Side-chain changes in a minibinder against a GFA family protein

The target is a GFA family protein from an unclassified Salinisphaera.

Target sequence: MIEGGCLCGAVRYAIAGALADIQVCHCRSCQKAQGTAFATNIPVARDCFEWRRGQAEICDYESSPGKHRLFCGRCGSPLISRRDDAPDAARVRAGTLDAPVHARIASQAFVAETPCWWPPAADVVCFDGARSETGG

Starting binder sequence: GSEEAAAMAAAVARVVRLLRAIAAILKEEGGDMEKLKELVEQYFEALREMKKRFGEAMRKDVQFFARRLKRLKRKHGKEPDVEFDESLLQ

Predicted complex (target, then binder):
Amino acid sequence: MIEGGCLCGAVRYAIAGALADIQVCHCRSCQKAQGTAFATNIPVARDCFEWRRGQAEICDYESSPGKHRLFCGRCGSPLISRRDDAPDAARVRAGTLDAPVHARIASQAFVAETPCWWPPAADVVCFDGARSETGG
Amino acid sequence: GSEEAAAMAAAVARVVRLLRAIAAILKEEGGDMEKLKELVEQYFEALREMKKRFGEAMRKDVQFFARRLKRLKRKHGKEPDVEFDESLLQ
Repeated sequence: MIEGGCLCGAVRYAIAGALADIQVCHCRSCQKAQGTAFATNIPVARDCFEWRRGQAEICDYESSPGKHRLFCGRCGSPLISRRDDAPDAARVRAGTLDAPVHARIASQAFVAETPCWWPPAADVVCFDGARSETGG
Repeated sequence: GSEEAAAMAAAVARVVRLLRAIAAILKEEGGDMEKLKELVEQYFEALREMKKRFGEAMRKDVQFFARRLKRLKRKHGKEPDVEFDESLLQ
């Protein structure tokens, strides 16, 4: 059982099973939603995900049609995102997991949108846009 | 090792697949109660196998899925003719 939550501790969640690897997204929406150069996303089956505390404190922001970004209404911590057209999955923010986190970064998407003050990590597959093909 | 992690992932995938099938029947007006009984029996067996094979490493995961079934039955107000295995909550 894997656990996590927001900065202030008001919201807690649990994940059954093992973590998938981390998918990084550098798109502008992710930058604004996270306040950083990228978002870290772990895909989790909804049937393996459960809110354990503070569900009433969660704010749901629909950032584009059918795309929801959930965050703690008390401290602002981004927690998960989900899509209406993929209701069986949630994307968990890796930084909200309790340590130690054994998941690794497997890919970086939208690296063409990376801010000039942040160099993308070496030794990881990068895509200029959405995950598609490996560079040669 | 990686074989152990793959076995855990396969066990969770089986449990999730069964839970989704159970949920689908519970949502149907006049759903197939004989099939529901079979699926719930398979669900408990999958959880017992997970508990036996992985022990303490997945004890909380087994509890998680056992509680998921209880919540699902309560939500739909349906009780299949299968006794709940309380040992899965230990």

All structures and binding outcomes here are computational predictions, not laboratory measurements.

The first design is Met8Gln/Arg68Lys. Binder Met8, in helix 1, has no lasting contact with the target, while Arg68, in helix 3, lies against target Asp47 and hydrogen-bonds to the backbone of target Arg46 and Phe49. The predicted verdict is improved binding, and this design becomes the running best. Lys68 keeps the Asp47 and Phe49 contacts but loses the bond to Arg46, and Gln8 finds no partner. These contacts do not explain the gain.

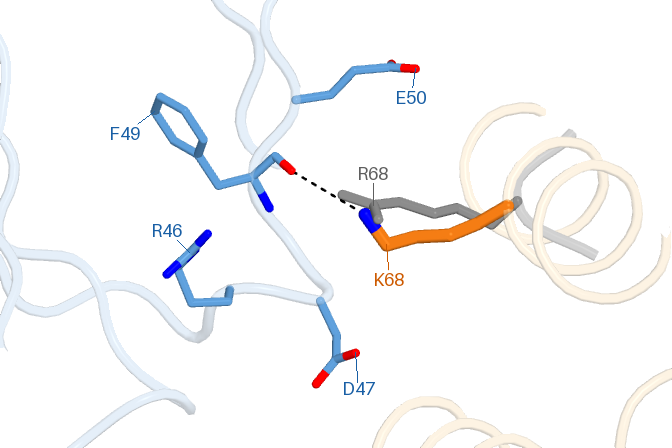
Arg68Lys is shown with the old side chain in gray, the new one in orange, and target Arg46, Asp47, Phe49 and Glu50 in blue. Dashes in these pictures mark polar contacts in a single prediction; some don't hold up in repeat predictions, and the text doesn't count them.

Val16Trp/Leu19Lys/Lys68Tyr replaces three binder residues that rest against target Asp47. Introduced together, the changes are a large setback for predicted binding. The binder can no longer be placed reliably on the target, perhaps because two bulky aromatic rings crowd the space around Asp47.

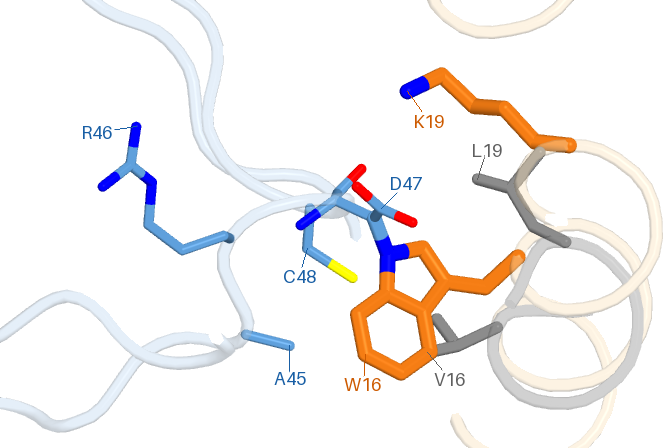
Val16Trp and Leu19Lys appear beside target Ala45, Arg46, Asp47 and Cys48.

Arg20Val/Asp61Ile/Arg71His is evaluated next. Binder Arg20 forms a salt bridge with target Asp47 and touches target Asp88, Asp61 hydrogen-bonds to the backbone of target Met1 and Gly17, and Arg71 pairs with target Glu50. The result is predicted to be a far looser binder than the running best. Its position is uncertain, but valine and isoleucine have no side-chain hydrogen-bonding groups and histidine is mostly uncharged, so lost polar contacts are a likely cause.

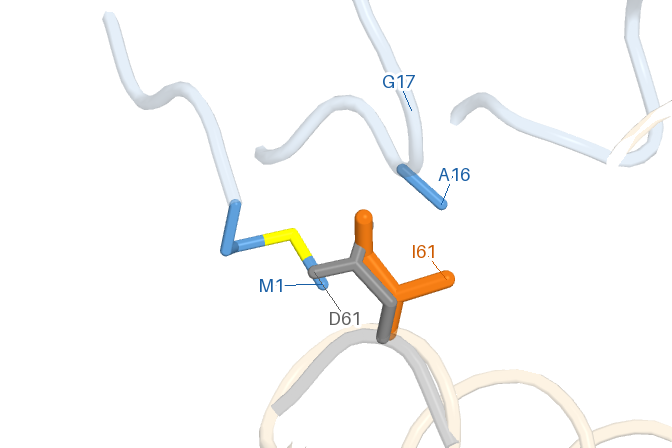
Asp61Ile, overlaid on the earlier design's pose, is shown with target Met1, Ala16 and Gly17.

Arg20Leu/Lys60Leu/Lys68Arg alters two of the binder's partners for target Asp47, along with Lys60, which leans on target Met1. Introducing these changes sharply lowers the expected affinity, and no dependable complex emerges. Since the starting binder forms an interface with Arg68, suspicion falls more on the leucines, especially the one that removes the Arg20 salt bridge.

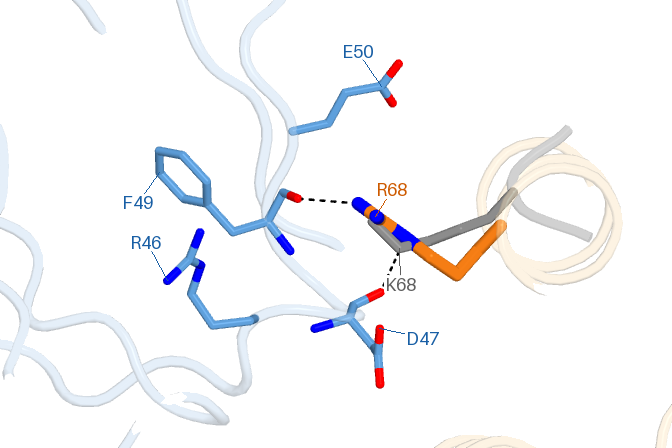
Lys68Arg is drawn with target Arg46, Asp47, Phe49 and Glu50.

Arg20Gln/Lys60Arg/Phe65Met revisits binder positions 20 and 60 and also replaces the helix 3 ring that touches target Ala16. Carrying these changes, the binder is predicted to bind far worse than the running best. Its new contacts cannot be read with confidence. Glutamine offers Asp47 no positive charge, and flexible methionine may cover Ala16 less well than a flat ring, though no single change can be blamed.

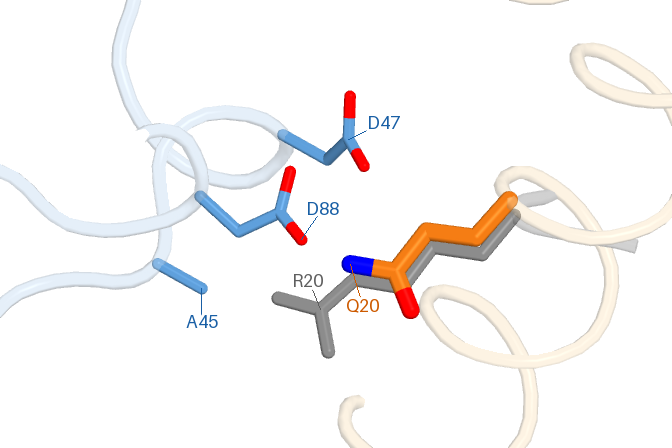
Arg20Gln is shown with target Ala45, Asp47 and Asp88.

Leu19Ile/Phe64Arg/Lys68Val changes two binder neighbors of target Asp47, as well as Phe64, which nestles among target Met1, Ala16, Cys48, Phe49 and Glu50. Benchmarked against the running best, the design ranks far lower for computed binding, with no trustworthy placement. Putting a charge into the largely nonpolar site of Phe64 is probably costly, and valine cannot make the hydrogen bond that Lys68 gives the target backbone.

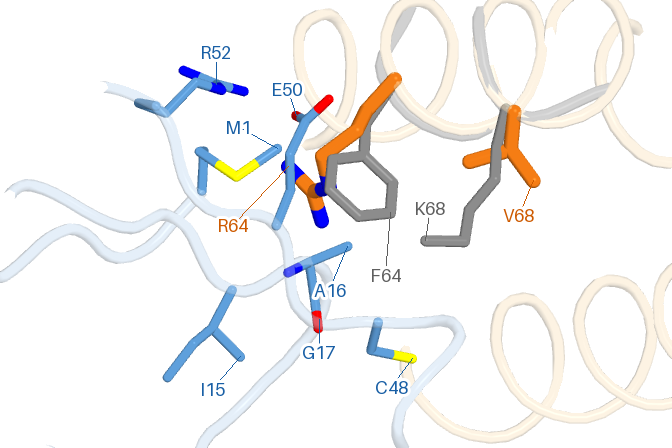
Phe64Arg and Lys68Val are overlaid on the earlier design's pose, with target residues including Met1, Ala16, Cys48 and Glu50.

Leu19Ala/Phe65Ala shortens the binder side chains that meet target Asp47 and Ala16, respectively. The modelled verdict is greatly reduced binding, and the binder's orientation is unresolved. Alanine suits helices, so the likelier problem is that its methyl group leaves gaps, either at the interface or within the binder.

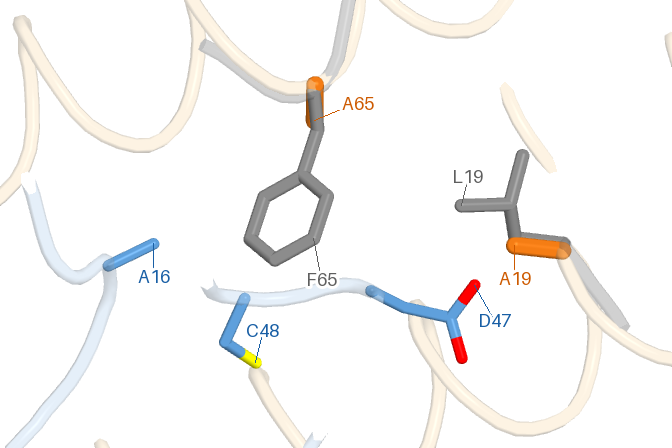
Phe65Ala and Leu19Ala, overlaid on the earlier design's pose, appear with target Ala16, Asp47 and Cys48.

Glu49Gln/Lys75Glu/His76Tyr involves binder residues in helices 2 and 3 that make no persistent contact with the target. Introduced into this binder, the set is about neutral for predicted binding and is not kept. The new side chains do not engage the target either, which probably explains why their altered charges matter little.

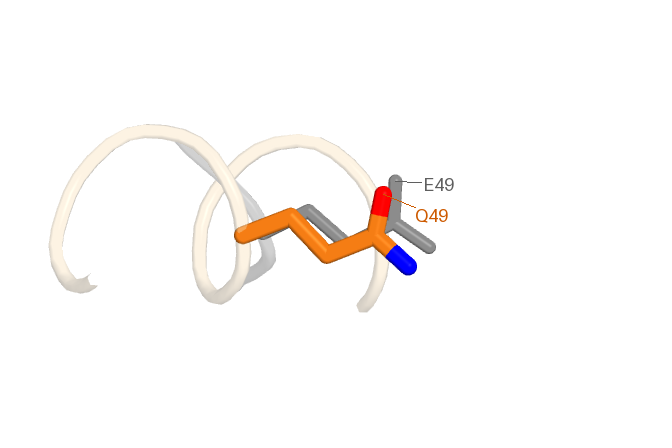
Glu49Gln is shown with no target residue near enough to draw.

Under evaluation in Met33Ile/Lys60Glu are a helix 2 residue outside the interface and the binder lysine beside target Met1. The design is expected to bind about as tightly as the running best, which stays in place. Glu60 still touches Met1, and binder Arg20 gains a hydrogen bond to the backbone of target Asp88. Position 60 apparently does not need a positive charge.

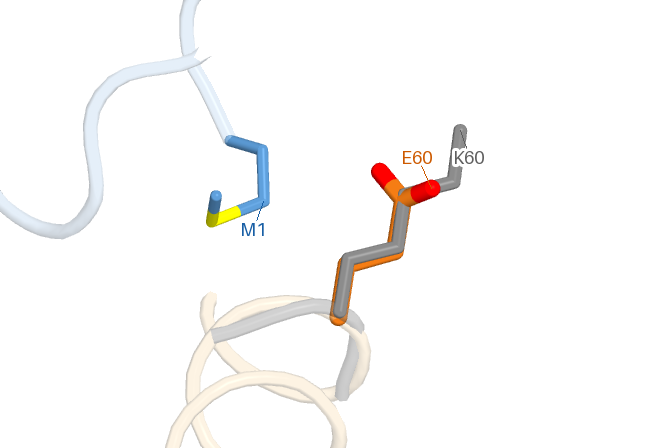
Lys60Glu appears beside target Met1.

Ala23Lys/Arg67Asn changes a helix 1 alanine with no regular target partner and a helix 3 arginine close to the like charge of target Arg52. Introducing the pair raises the predicted affinity, and both changes join the running best. Lys23 forms a salt bridge with target Asp47, while Asn67 makes no stable contact. Added attraction and relieved repulsion may both contribute, although binder Arg20 now keeps only its contact with target Asp88.

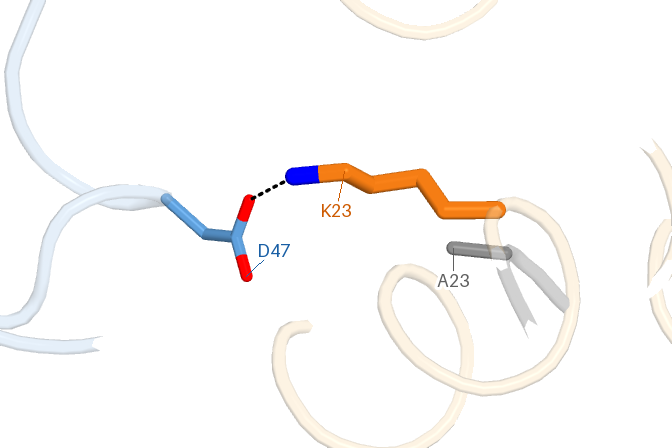
Ala23Lys is shown with target Asp47.

Arg20Pro/Lys23Gln/Phe64Ile replaces the binder's contact with target Asp88, its new bridge to target Asp47, and the ring among target Met1, Ala16 and Cys48. With these changes, the binder is modelled to bind far worse than the running best, and it finds no convincing position. Each is a plausible cause: proline disrupts helices, glutamine lacks charge, and isoleucine offers less surface than phenylalanine.

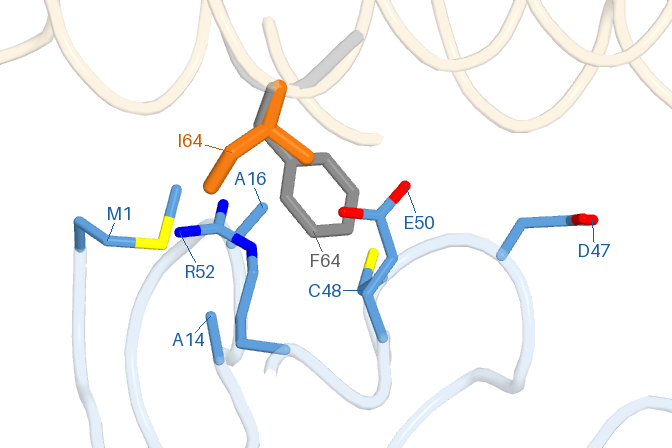
Phe64Ile is overlaid on the earlier design's pose, with target residues including Met1, Ala16, Cys48 and Glu50.

Arg20Gly/Lys68Glu changes the binder arginine beside target Asp88 and the lysine that now touches target Asp47 and bridges to target Glu50. Compared with the running best, the design ranks far lower for predicted binding. The complex is too uncertain to interpret, but glutamate would probably be repelled by Asp47 and Glu50, and glycine may loosen helix 1.

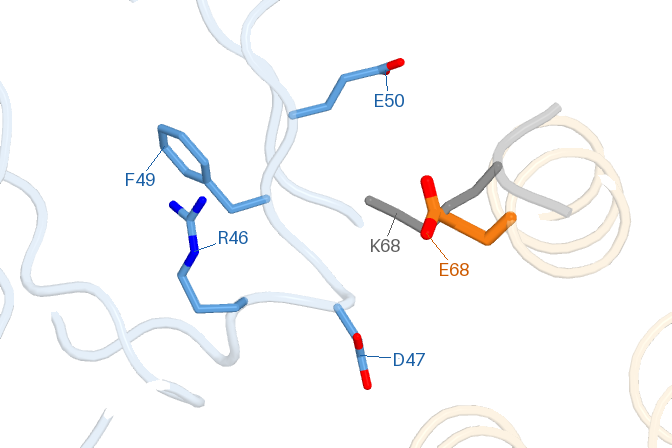
Lys68Glu is drawn with target Arg46, Asp47, Phe49 and Glu50.

Lys23Met/Phe65Met/Lys68Leu replaces the binder lysines paired with target Asp47 and Glu50, plus the ring on target Ala16. The computed verdict is much weaker binding, without a reliable arrangement of the two proteins. Nonpolar side chains cannot form either salt bridge, which likely leaves the target's acidic patch poorly matched.

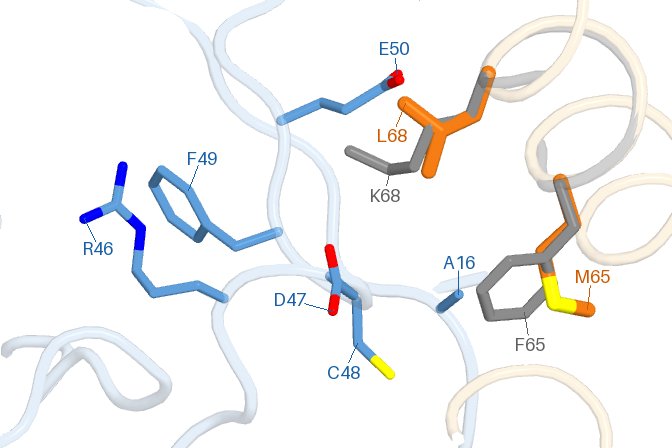
Lys68Leu and Phe65Met are overlaid on the earlier design's pose, with target residues including Ala16, Asp47 and Glu50.

Ala10Glu/Glu29Asn/Lys70Arg alters binder positions in helix 1, a loop and helix 3, none in sustained contact with the target. The combination is roughly neutral for modelled binding and is not carried forward. The replacements also stay outside the interface, presumably the reason they have so little effect.

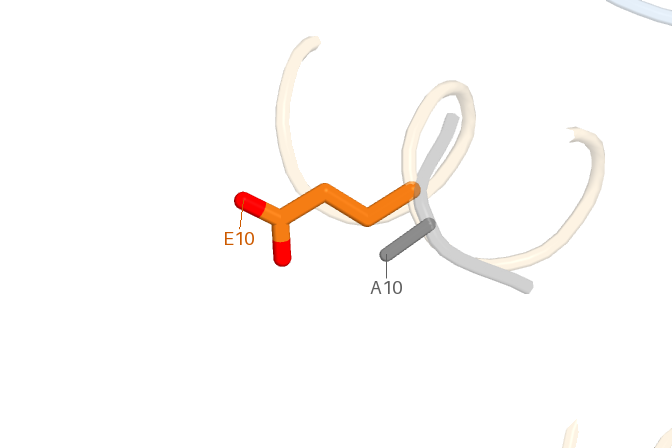
Ala10Glu is shown with no target residue close enough to include.

Val16Pro/Lys60Arg comes under evaluation next. Binder Val16 only grazes target Asp47 and Cys48, and Lys60 rests on target Met1. The prediction is a far looser binder than the running best. Pro16 brushes target Ala45, Asp47 and Cys48. Arg60 keeps Met1 and gains a salt bridge with target Glu3, but approaches the positive charge of target Arg52, while binder Phe64 loses touch with target Phe49. A helix distorted by proline, the repulsion, or both may outweigh the new bridge.

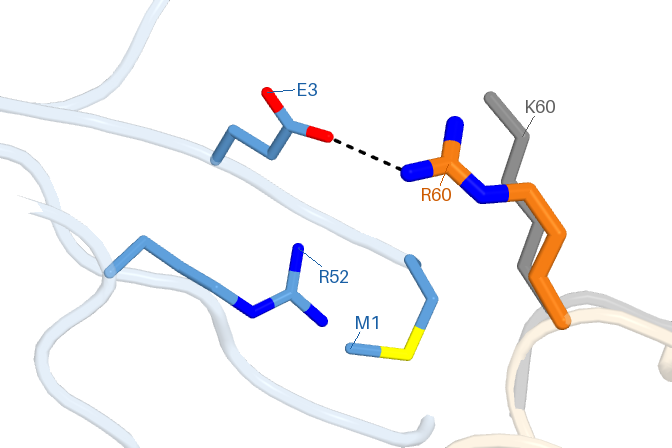
Lys60Arg appears with target Met1, Glu3 and Arg52.

In Leu19Val/Asp61Glu/Lys73Arg, the binder residues replaced are the leucine against target Asp47, the aspartate bonded to the backbone of target Met1 and Gly17, and a lysine outside the interface. Carrying these changes, the binder is predicted to bind better than the running best and takes its place. Val19 still meets Asp47, Glu61 keeps the backbone bonds while also touching target Ala16, and Arg73 has no target partner. Binder Lys68 gains a salt bridge with Asp47. Glutamate's longer reach and valine's smaller size may allow a closer fit, but their contributions cannot be separated.

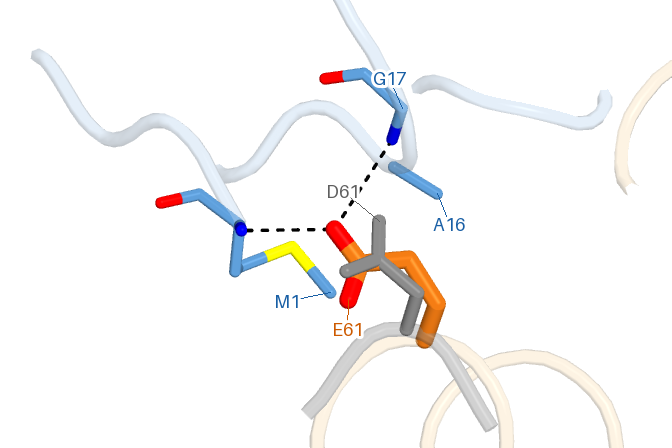
Asp61Glu is shown with target Met1, Ala16 and Gly17.

This design is the best overall and is predicted to bind far better than the starting binder, with a confidently modelled interface. It carries Met8Gln/Leu19Val/Ala23Lys/Asp61Glu/Arg67Asn/Arg68Lys/Lys73Arg.

Final binder sequence: GSEEAAAQAAAVARVVRLVRAIKAILKEEGGDMEKLKELVEQYFEALREMKKRFGEAMRKEVQFFANKLKRLRRKHGKEPDVEFDESLLQ

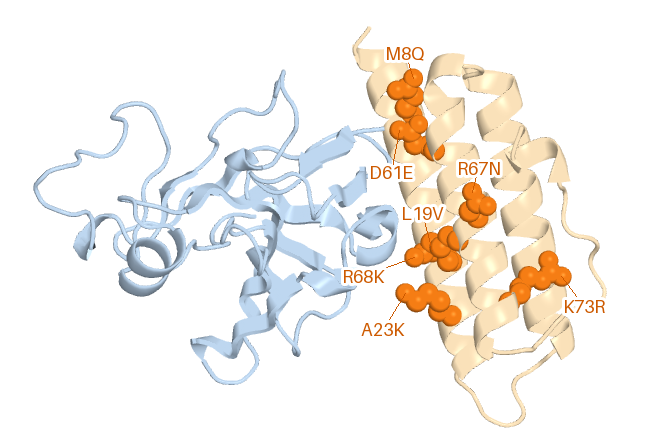
The final complex is shown with the target in pale blue, the binder in pale orange, and side chains that differ from the start as orange spheres.

The predictions favor a binder that meets the target's acidic residues with positive charge: Arg20, Lys23 and Lys68 around target Asp47, and Arg71 opposite target Glu50. They also favor an aromatic center, with binder Phe64 against target Met1, Ala16, Cys48 and Glu50, and Phe65 on Ala16. Flanking it, the preferred binder has a carboxylate at position 61 to accept hydrogen bonds from the target backbone, a modest aliphatic residue at 19, and a neutral residue at 67, where arginine would lie near target Arg52. Binder position 60 accepts lysine or glutamate.

Because the changes come in groups, these preferences are inferences. The predictions argue against proline or glycine in the contacting stretch of helix 1, bulky rings beside target Asp47, replacing either interface phenylalanine, and removing or reversing the positive charges that face the acidic patch.